The starting design is an 81-residue minibinder set against a sterol carrier protein domain-containing protein from Fictibacillus, possibly just one domain of it.

Target sequence: MARIVDVEGFLKQYPFKAIESPISISVTDEKAEWNNRTYSISQNEIVSKPASEKGMLSMDVQTLTAVLLGSQKPAFLHECGRISGKKEDVLQFEQCITKLPAAFIDFF

Starting binder sequence: SEEKIKAIKEFAERKAVEIAERSKDEKGLKELKEALKRVLEKFGVDYRIRIYESKAGNFLLLKVELEGGREILIAAFPKRN

The predicted pose of the binder on its target:
């Protein structure tokens, strides 16, 4: 599974769809301590908070990577236990996820 | 082989974290690519390392392509200005 190396940096650059109310996610990362935080995602702002301030949703960095890169949907990951939280909050999160089409860049 | 793929994934994750402690940008991604190159050469498999940029130009994705059409997404880095 791929990994995001800098969750805060990635979230600040991610083109979320319209967000009606803030969504908070608690991210765990057993290897990269700087990613162990709770992130509040609003229309114009990402706020990084201590992990002790539990968010609406919880997931590890690998699960978040799969969501943001579009390889798996939050609802599916919630069903299989990879995302913790209320179903309605998971569906709210899913509505904000964009598809990130990528252009190929090759180096000779 | 599945053993080689698992080893590549484990090495890549460990190395990505090591590098990210020092550099979380394009410099770090370049460093990771070179480290992967060295390991893949030792494994003696046909490989290609590819870097993809999102259409909005805000992310870089490092992928390794192996024989049989296998793709391993290694890491995603934010693109900084």
């Amino acid at each position: 599974m791929a990994r995001i190396v800098d969750v805060e940096g990635f979230l600040k650059q991610y083109p979320f769809k319209a967000i009606e109310s803030p969504i908070s996610i608690s991210v765990t990362d057993e290897k990269a301590e700087w990613n162990n935080r709770t992130y509040s995602i609003s229309q114009n702002e990402i706020v990084s908070k201590p992990a002790s301030e539990k968010g609406m949703l919880s997931m590890d960095v690998q699960t978040l990577t799969a969501v943001l890169l579009g390889s798996q949907k939050p609802a599916f990951l919630h069903e299989c236990g990879r995302i913790s939280g209320k179903k309605e909050d998971v569906l709210q999160f899913e509505q904000c996820i964009t598809k990130l089409p990528a252009a190929f860049i090759d180096f000779f | 082989s599945e053993e080689k793929i698992k080893a590549i994934k484990e090495f890549a994750e460990r190395k990505a974290v090591e590098i990210a402690e020092r550099s979380k940008d394009e410099k770090g991604l370049k460093e990771l690519k070179e480290a992967l190159k060295r390991v893949l050469e030792k494994f003696g498999v046909d490989y290609r390392i590819r870097i993809y940029e999102s259409k909005a130009g805000n992310f870089l994705l490092l992928k390794v392509e192996l024989e049989g059409g296998r793709e391993i997404l290694i890491a995603a880095f934010p693109k900084r200005n």

Nothing here was measured: the structures and the effects of mutations all come from a computational model.

The binder's first helix lies across target Arg3, Val5, Lys31, Ala32 and Trp34. Its third strand makes backbone hydrogen bonds with the target's N-terminal strand. Its second strand reaches target Phe10, Gln13 and Leu69, while its first runs beside the target's C-terminal stretch. Every mutation below is in the binder, and each variant is built on, and compared with, the best design so far.

## Variant 1: position 13

What does aspartate do in place of Glu13, a first-helix residue that forms salt bridges with target Arg3 and Lys31 and a hydrogen bond with target Gln62?

Prediction: The mutation is expected to enhance affinity and is carried forward. Asp13 keeps both salt bridges, though not the bond to Gln62. Binder Ala76 gains contact with target Ile4 and a backbone hydrogen bond to Val5, while binder Leu73 loses its bond to Ala2. The shorter acid may let the strands settle together differently without giving up the charge pairing.

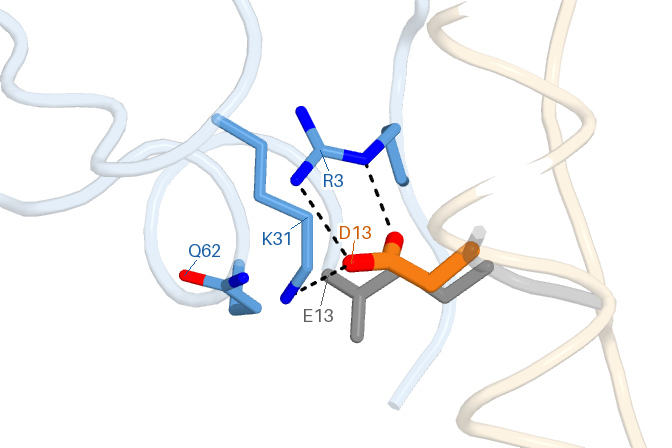
Aspartate in place of Glu13 near target Arg3, Lys31 and Gln62, with the old side chain gray, the new one orange and target residues blue. The close-ups each come from a single predicted structure, whose polar contacts are dashed; the text counts only contacts that most of the models share.

## Variant 2: position 77

Phe77, on the third strand, rests against target Val5. How does arginine fare in its place?

Prediction: The variant is far less likely to bind, by the model, which cannot place it reliably on the target. A charged side chain probably suits this nonpolar contact poorly.

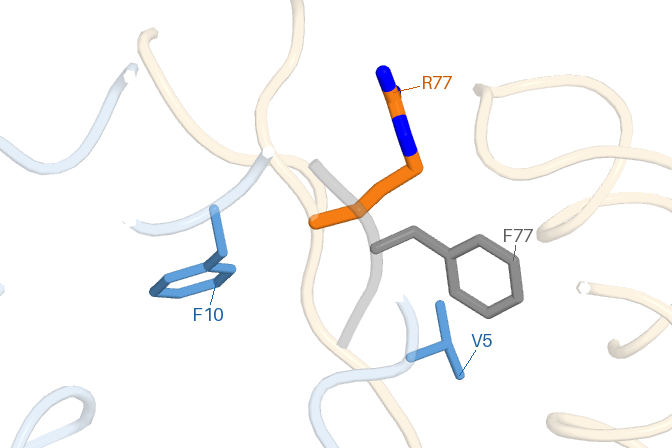
Arginine in place of Phe77, with target Val5 and Phe10.

## Variant 3: positions 30 and 77

What follows from valine in place of Phe77, beside target Val5, together with leucine in place of Lys30, a second-helix residue with no lasting target contact?

Prediction: The pair ranks worse. Val77 still meets Val5 and Leu30 grazes target Phe108, but binder Ala20 loses Val5 and binder Ala76 loses target Ile4 and Phe10. A smaller residue at 77 may support this cluster less well, though Leu30 could also be responsible.

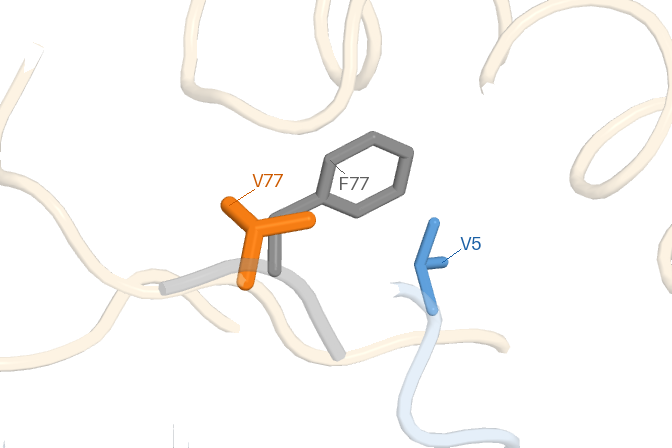
Valine in place of Phe77, with target Val5.

## Variant 4: position 21

Glu21, in the first helix, leans on target Trp34. What happens with glutamine in its place?

Prediction: The ranking is essentially unchanged, and Glu21 stays. Glutamine touches Trp34 too, suggesting that this contact does not depend on charge.

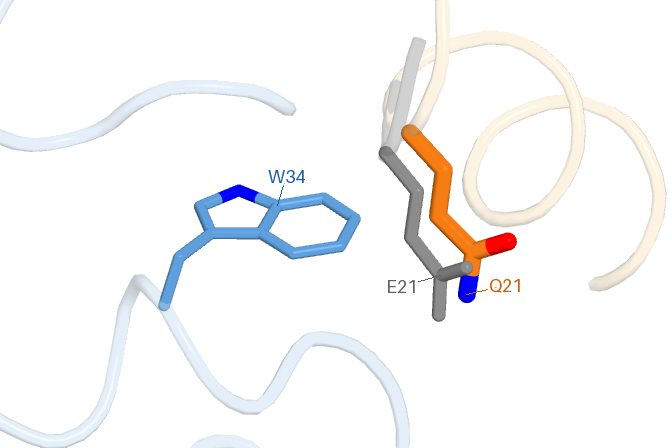
Glutamine in place of Glu21, with target Trp34.

## Variant 5: positions 63 and 74

Lys63, on the second strand, has no regular target partner, while Ile74, on the third, hydrogen-bonds through its backbone to target Arg3. What does arginine in place of each do?

Prediction: The change is computed to be strongly favorable, and both mutations are carried forward. The binder repositions, with Arg74 adding a backbone bond to target Met1 and contact with Ala2. Binder Lys9 and Asp13 also reach Met1, while binder Arg50 gives up a salt bridge to target Asp106. Arg63 makes no lasting contact. Longer strand pairing may explain the gain, but neither mutation can be credited alone.

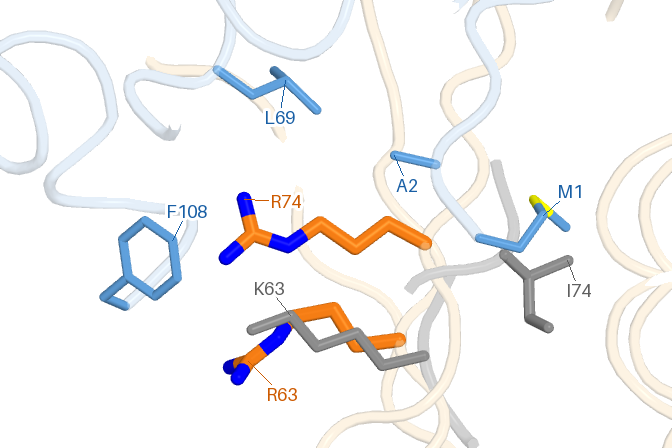
Arginines in place of Ile74 and Lys63, with target Met1, Ala2, Leu69 and Phe108.

## Variant 6: position 13

Asp13 now touches target Met1 and forms salt bridges with Arg3 and Lys31. What is the effect of glycine in its place?

Prediction: Affinity is expected to fall sharply, and no dependable binding arrangement emerges. Glycine removes the carboxylate that paired with both positive residues, and it may also loosen the helix.

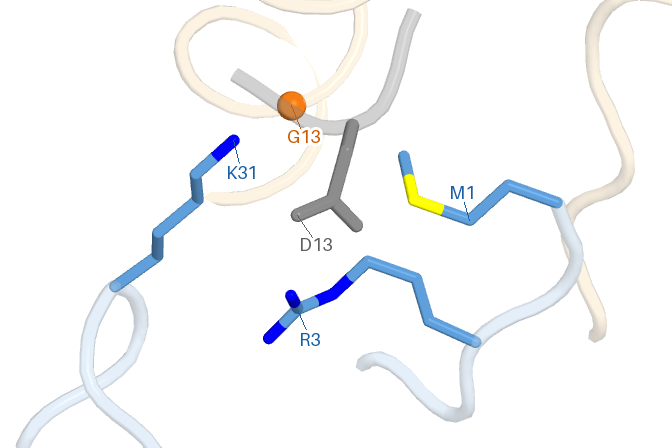
Glycine in place of Asp13, with target Met1, Arg3 and Lys31.

## Variant 7: position 78

Pro78, on the third strand, sits against target Asp6. How does valine in its place compare?

Prediction: It is computed to be unfavorable. The binder moves, Val78 meets target Gly9 and Phe10 instead, and binder Phe59 loses Gly9. Proline's rigid ring may help set the local geometry.

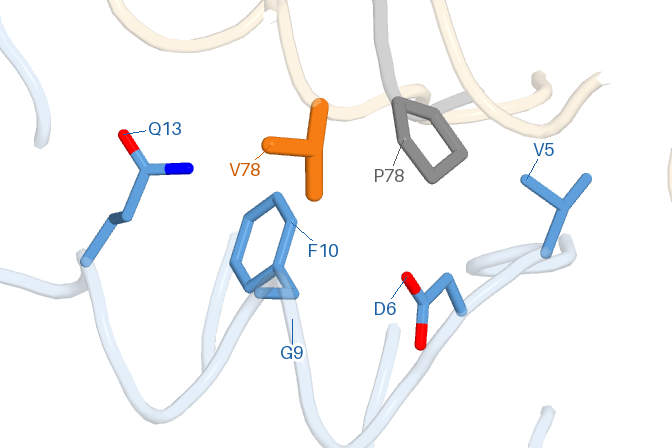
Valine in place of Pro78, with target Val5, Asp6, Gly9, Phe10 and Gln13.

## Variant 8: position 59

What comes of tyrosine in place of Phe59, whose ring extends from the second strand onto Gly9, Phe10 and Gln13 of a target helix?

Prediction: This variant ranks far worse. The binder sits differently, and Tyr59 keeps target Phe10 and reaches Leu100 but leaves Gly9 and Gln13. The added hydroxyl probably finds too little room, or no polar partner, in the original position.

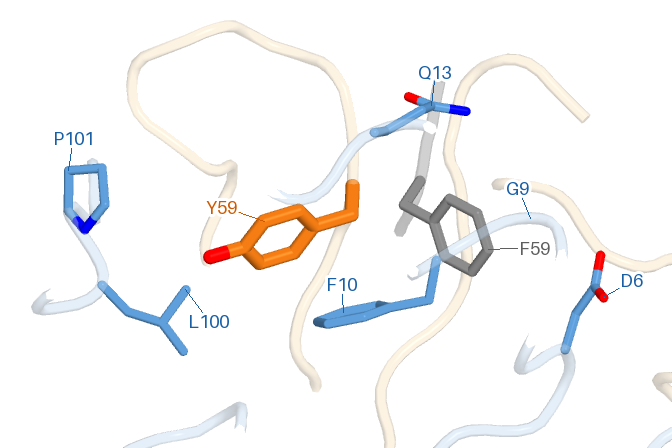
Tyrosine in place of Phe59, with target Asp6, Gly9, Phe10, Gln13, Leu100 and Pro101.

## Variant 9: position 76

Ala76, on the third strand, makes backbone bonds with target Arg3 and Val5 and nestles against Ile4 and Phe10. What does glycine do in its place?

Prediction: The mutation is expected to reduce affinity. The backbone bonds survive, but the contacts with Ile4 and Phe10 go. Alanine's methyl group apparently fills a small nonpolar space, and glycine also tends to weaken strands.

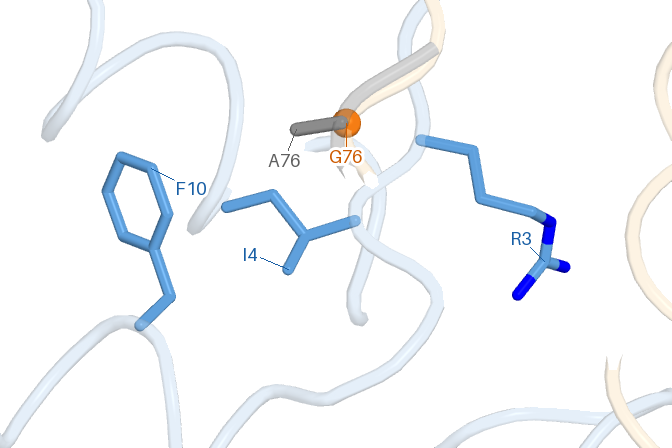
Glycine in place of Ala76, with target Arg3, Ile4 and Phe10.

## Variant 10: positions 52 and 61

Tyr52, on the first strand, brushes target Asp106, Phe107 and Phe108, while Leu61, on the second, no longer has a consistent target contact. What about leucine in place of Tyr52 and isoleucine in place of Leu61?

Prediction: By the model, this variant is less likely to bind. Leu52 has no lasting partner, and Ile61 only skims target Phe108. Losing the ring or changing the branching at 61 could matter, and the two cannot be separated here.

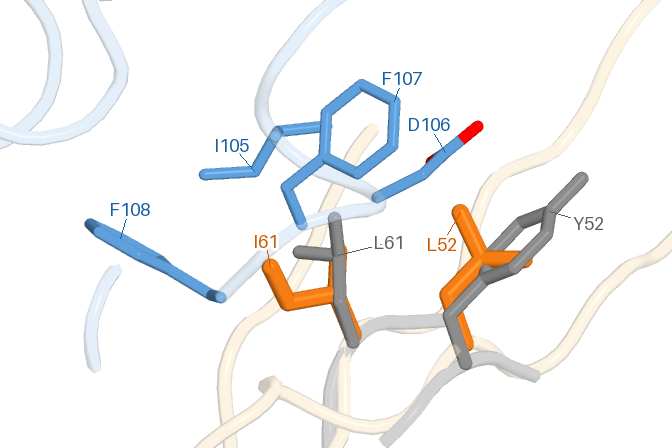
Leucine in place of Tyr52 and isoleucine in place of Leu61, with target Ile105, Asp106, Phe107 and Phe108.

## Variant 11: positions 14 and 61

Arg14, in the first helix, lightly touches target Lys31. How does threonine in its place fare, combined with proline in place of Leu61, which stays off the target?

Prediction: The combination is computed to be highly unfavorable. The binder moves, Thr14 hydrogen-bonds to Lys31, and Pro61 remains without a partner. Proline lacks a backbone NH and could disrupt the binder's sheet, although Thr14 may contribute.

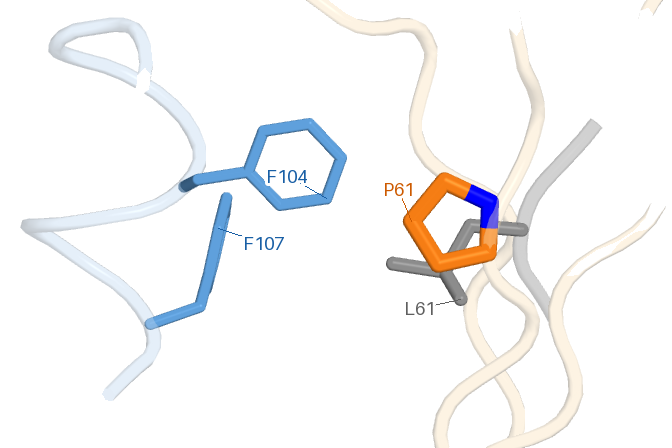
Proline in place of Leu61, with target Phe104 and Phe107.

## Variant 12: positions 53 and 54

Glu53, on the first strand, grazes target Asp106 and Phe107, and the loop residue Ser54 lies against Phe107. What happens with isoleucine in place of Glu53 and leucine in place of Ser54?

Prediction: A large drop in affinity is expected. Ile53 contacts target Ile105 and Asp106, with backbone bonds to both, and Leu54 meets target Phe104. But the binder shifts, its Lys9 leaving target Met1 and its Phe59 leaving Gly9. The new contacts seem to come at the expense of the existing fit.

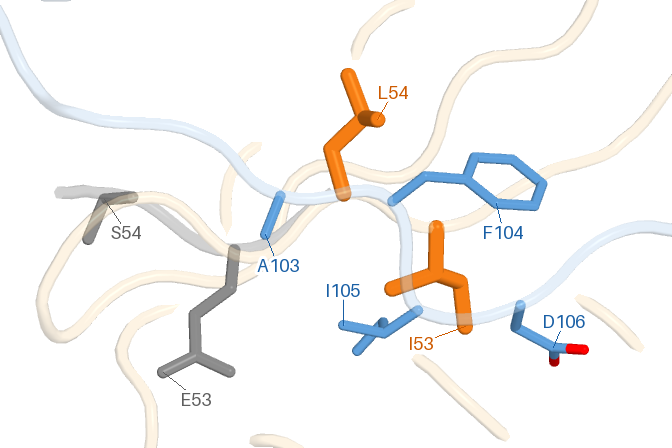
Leucine in place of Ser54 and isoleucine in place of Glu53, with target Ala103, Phe104, Ile105 and Asp106 and the old binder laid onto the new pose.

## Variant 13: position 52

What does phenylalanine do in place of Tyr52, which skims target Asp106, Phe107 and Phe108?

Prediction: The change is computed to be about neutral and is not kept. Phe52 still brushes both target phenylalanines, so the hydroxyl appears to add little.

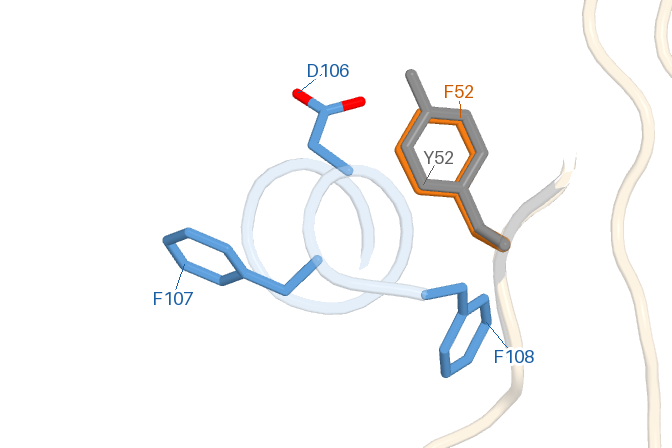
Phenylalanine in place of Tyr52, with target Asp106, Phe107 and Phe108.

## Variant 14: position 14

Arg14 has only its glancing contact with target Lys31. How does lysine compare in its place?

Prediction: The two rank about level, and Arg14 remains. Lysine keeps the charge and the faint contact, which probably explains the similarity.

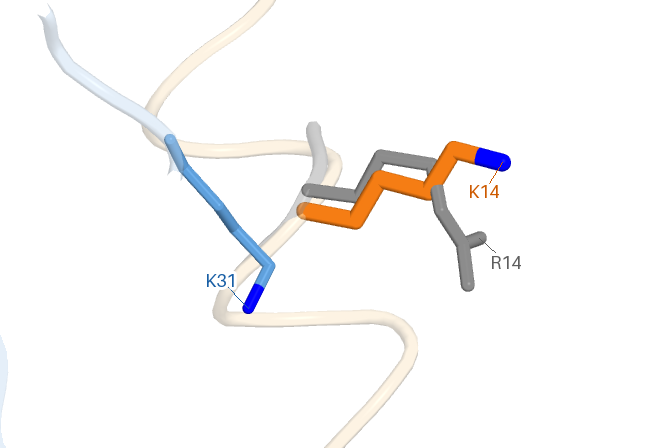
Lysine in place of Arg14, with target Lys31.

## Variant 15: positions 73 and 76

On the third strand, Leu73 touches target Met1, and Ala76 fits against Ile4 and Phe10 while bonding to the target's backbone. What follows from tyrosine in place of Leu73 and methionine in place of Ala76?

Prediction: The variant ranks much worse. Tyr73 still meets Met1, and Met76 keeps alanine's contacts while adding target Leu69. The contacts alone do not explain the decline, though either larger side chain might cause crowding.

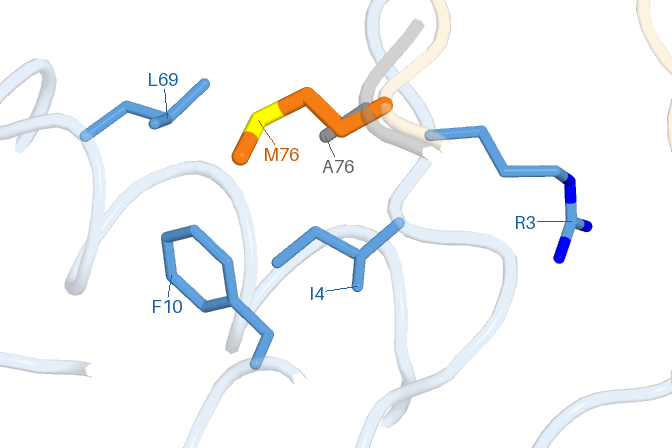
Methionine in place of Ala76, with target Arg3, Ile4, Phe10 and Leu69.

## Variant 16: position 61

What is the effect of phenylalanine in place of Leu61, which has no regular partner on the target?

Prediction: The model makes binding much less likely, even though Phe61 reaches target Leu69 and Phe104. The ring may be too bulky for a space that leucine fits.

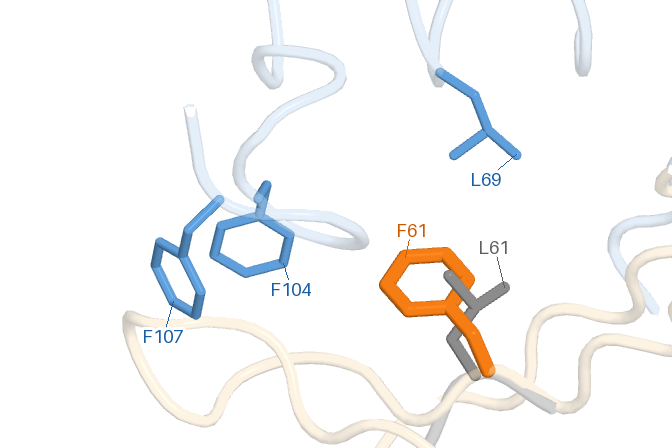
Phenylalanine in place of Leu61, with target Leu69, Phe104 and Phe107.

## Variant 17: positions 74 and 75

Arg74 makes backbone bonds with target Met1 and Arg3 and touches Ala2, while its strand neighbor Ala75 just reaches Arg3. What about alanine in place of Arg74 and methionine in place of Ala75?

Prediction: Expected affinity is about the same, and neither mutation is kept. Ala74 loses Ala2 but holds both backbone bonds, and Met75 lies against Arg3. The backbone at 74 may matter more than its side chain, unless Met75 offsets a loss.

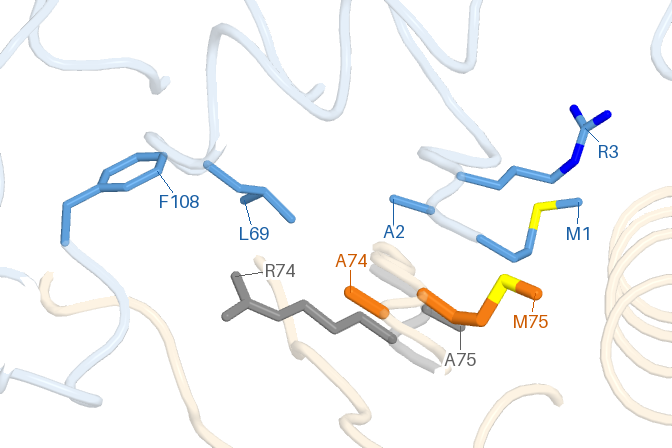
Alanine in place of Arg74 and methionine in place of Ala75, with target Met1, Ala2, Arg3, Leu69 and Phe108.

## Variant 18: position 61

How does alanine fare in place of Leu61, the second-strand residue without a lasting target contact?

Prediction: It is computed to be very unfavorable. Ala61 has no partner either, but the binder moves and its Phe59 loses target Gly9 and Gln13. Taken with the other mutations here, this suggests that leucine's size and shape support the surface that meets the target.

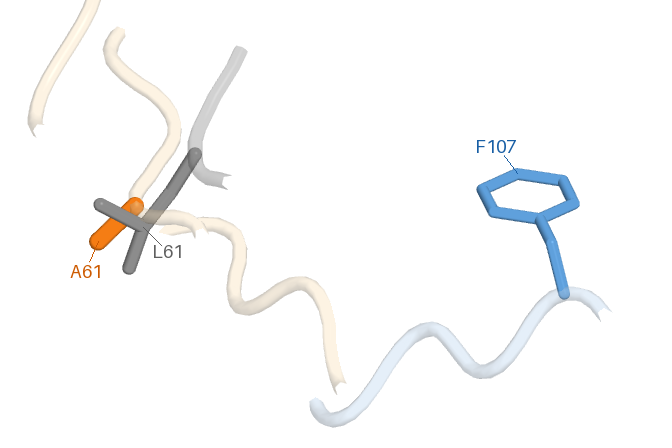
Alanine in place of Leu61, with target Phe107.

## Variant 19: position 13

What does asparagine do in place of Asp13, which touches target Met1 and pairs with Arg3 and Lys31?

Prediction: This variant ranks far worse, and its placement on the target is uncertain. Asparagine is nearly aspartate's size but neutral. Since glutamate also formed the salt bridges and glycine also left the binder unsettled, negative charge is the likely requirement.

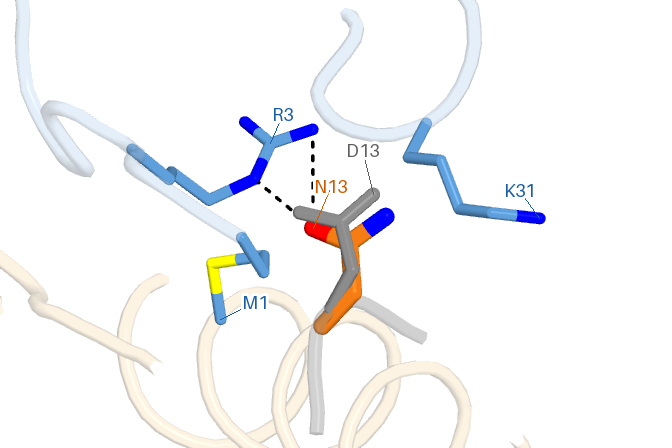
Asparagine in place of Asp13, with target Met1, Arg3 and Lys31.

## The resulting design

The best design overall is variant 5, with aspartate in place of Glu13 and arginines in place of Lys63 and Ile74. It ranks far better than the start, and its interface is predicted with confidence.

Final binder sequence: SEEKIKAIKEFADRKAVEIAERSKDEKGLKELKEALKRVLEKFGVDYRIRIYESKAGNFLLLRVELEGGREILRAAFPKRN

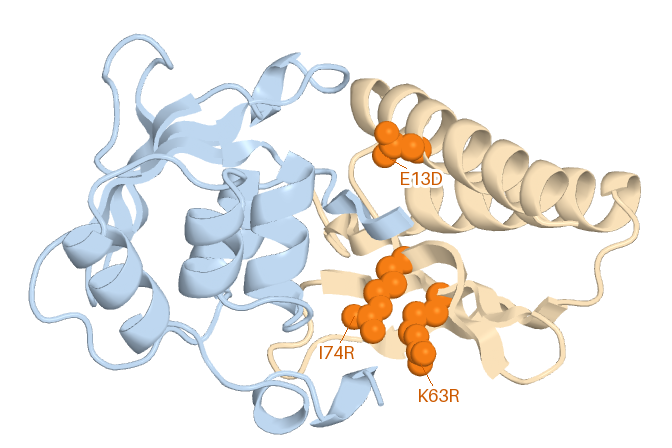
The whole final complex, with the target pale blue, the binder pale orange and side chains that differ from the start as orange spheres.

The predictions favor an acid at binder position 13, preferably aspartate, facing target Arg3 and Lys31. They also favor backbone pairing from binder residues 72, 74 and 76 to target Met1, Arg3 and Val5. Around that pairing, the preferred side chains are nonpolar and closely fitted: alanine at 76 against target Ile4 and Phe10, phenylalanine at 77 on Val5, proline at 78 beside Asp6, and phenylalanine at 59 on Gly9, Phe10 and Gln13. Leucine is favored at 61 despite its lack of direct contact.

The binder's first helix also covers target Trp34, and conservative changes at binder positions 14, 21 and 52 appear tolerated. The model argues against a neutral residue at 13, arginine at 77, a hydroxyl on the ring at 59, glycine at 76, or a larger or smaller residue at 61. It also disfavors the bulkier pairs tried at 53 and 54 and at 73 and 76, even though both add contacts.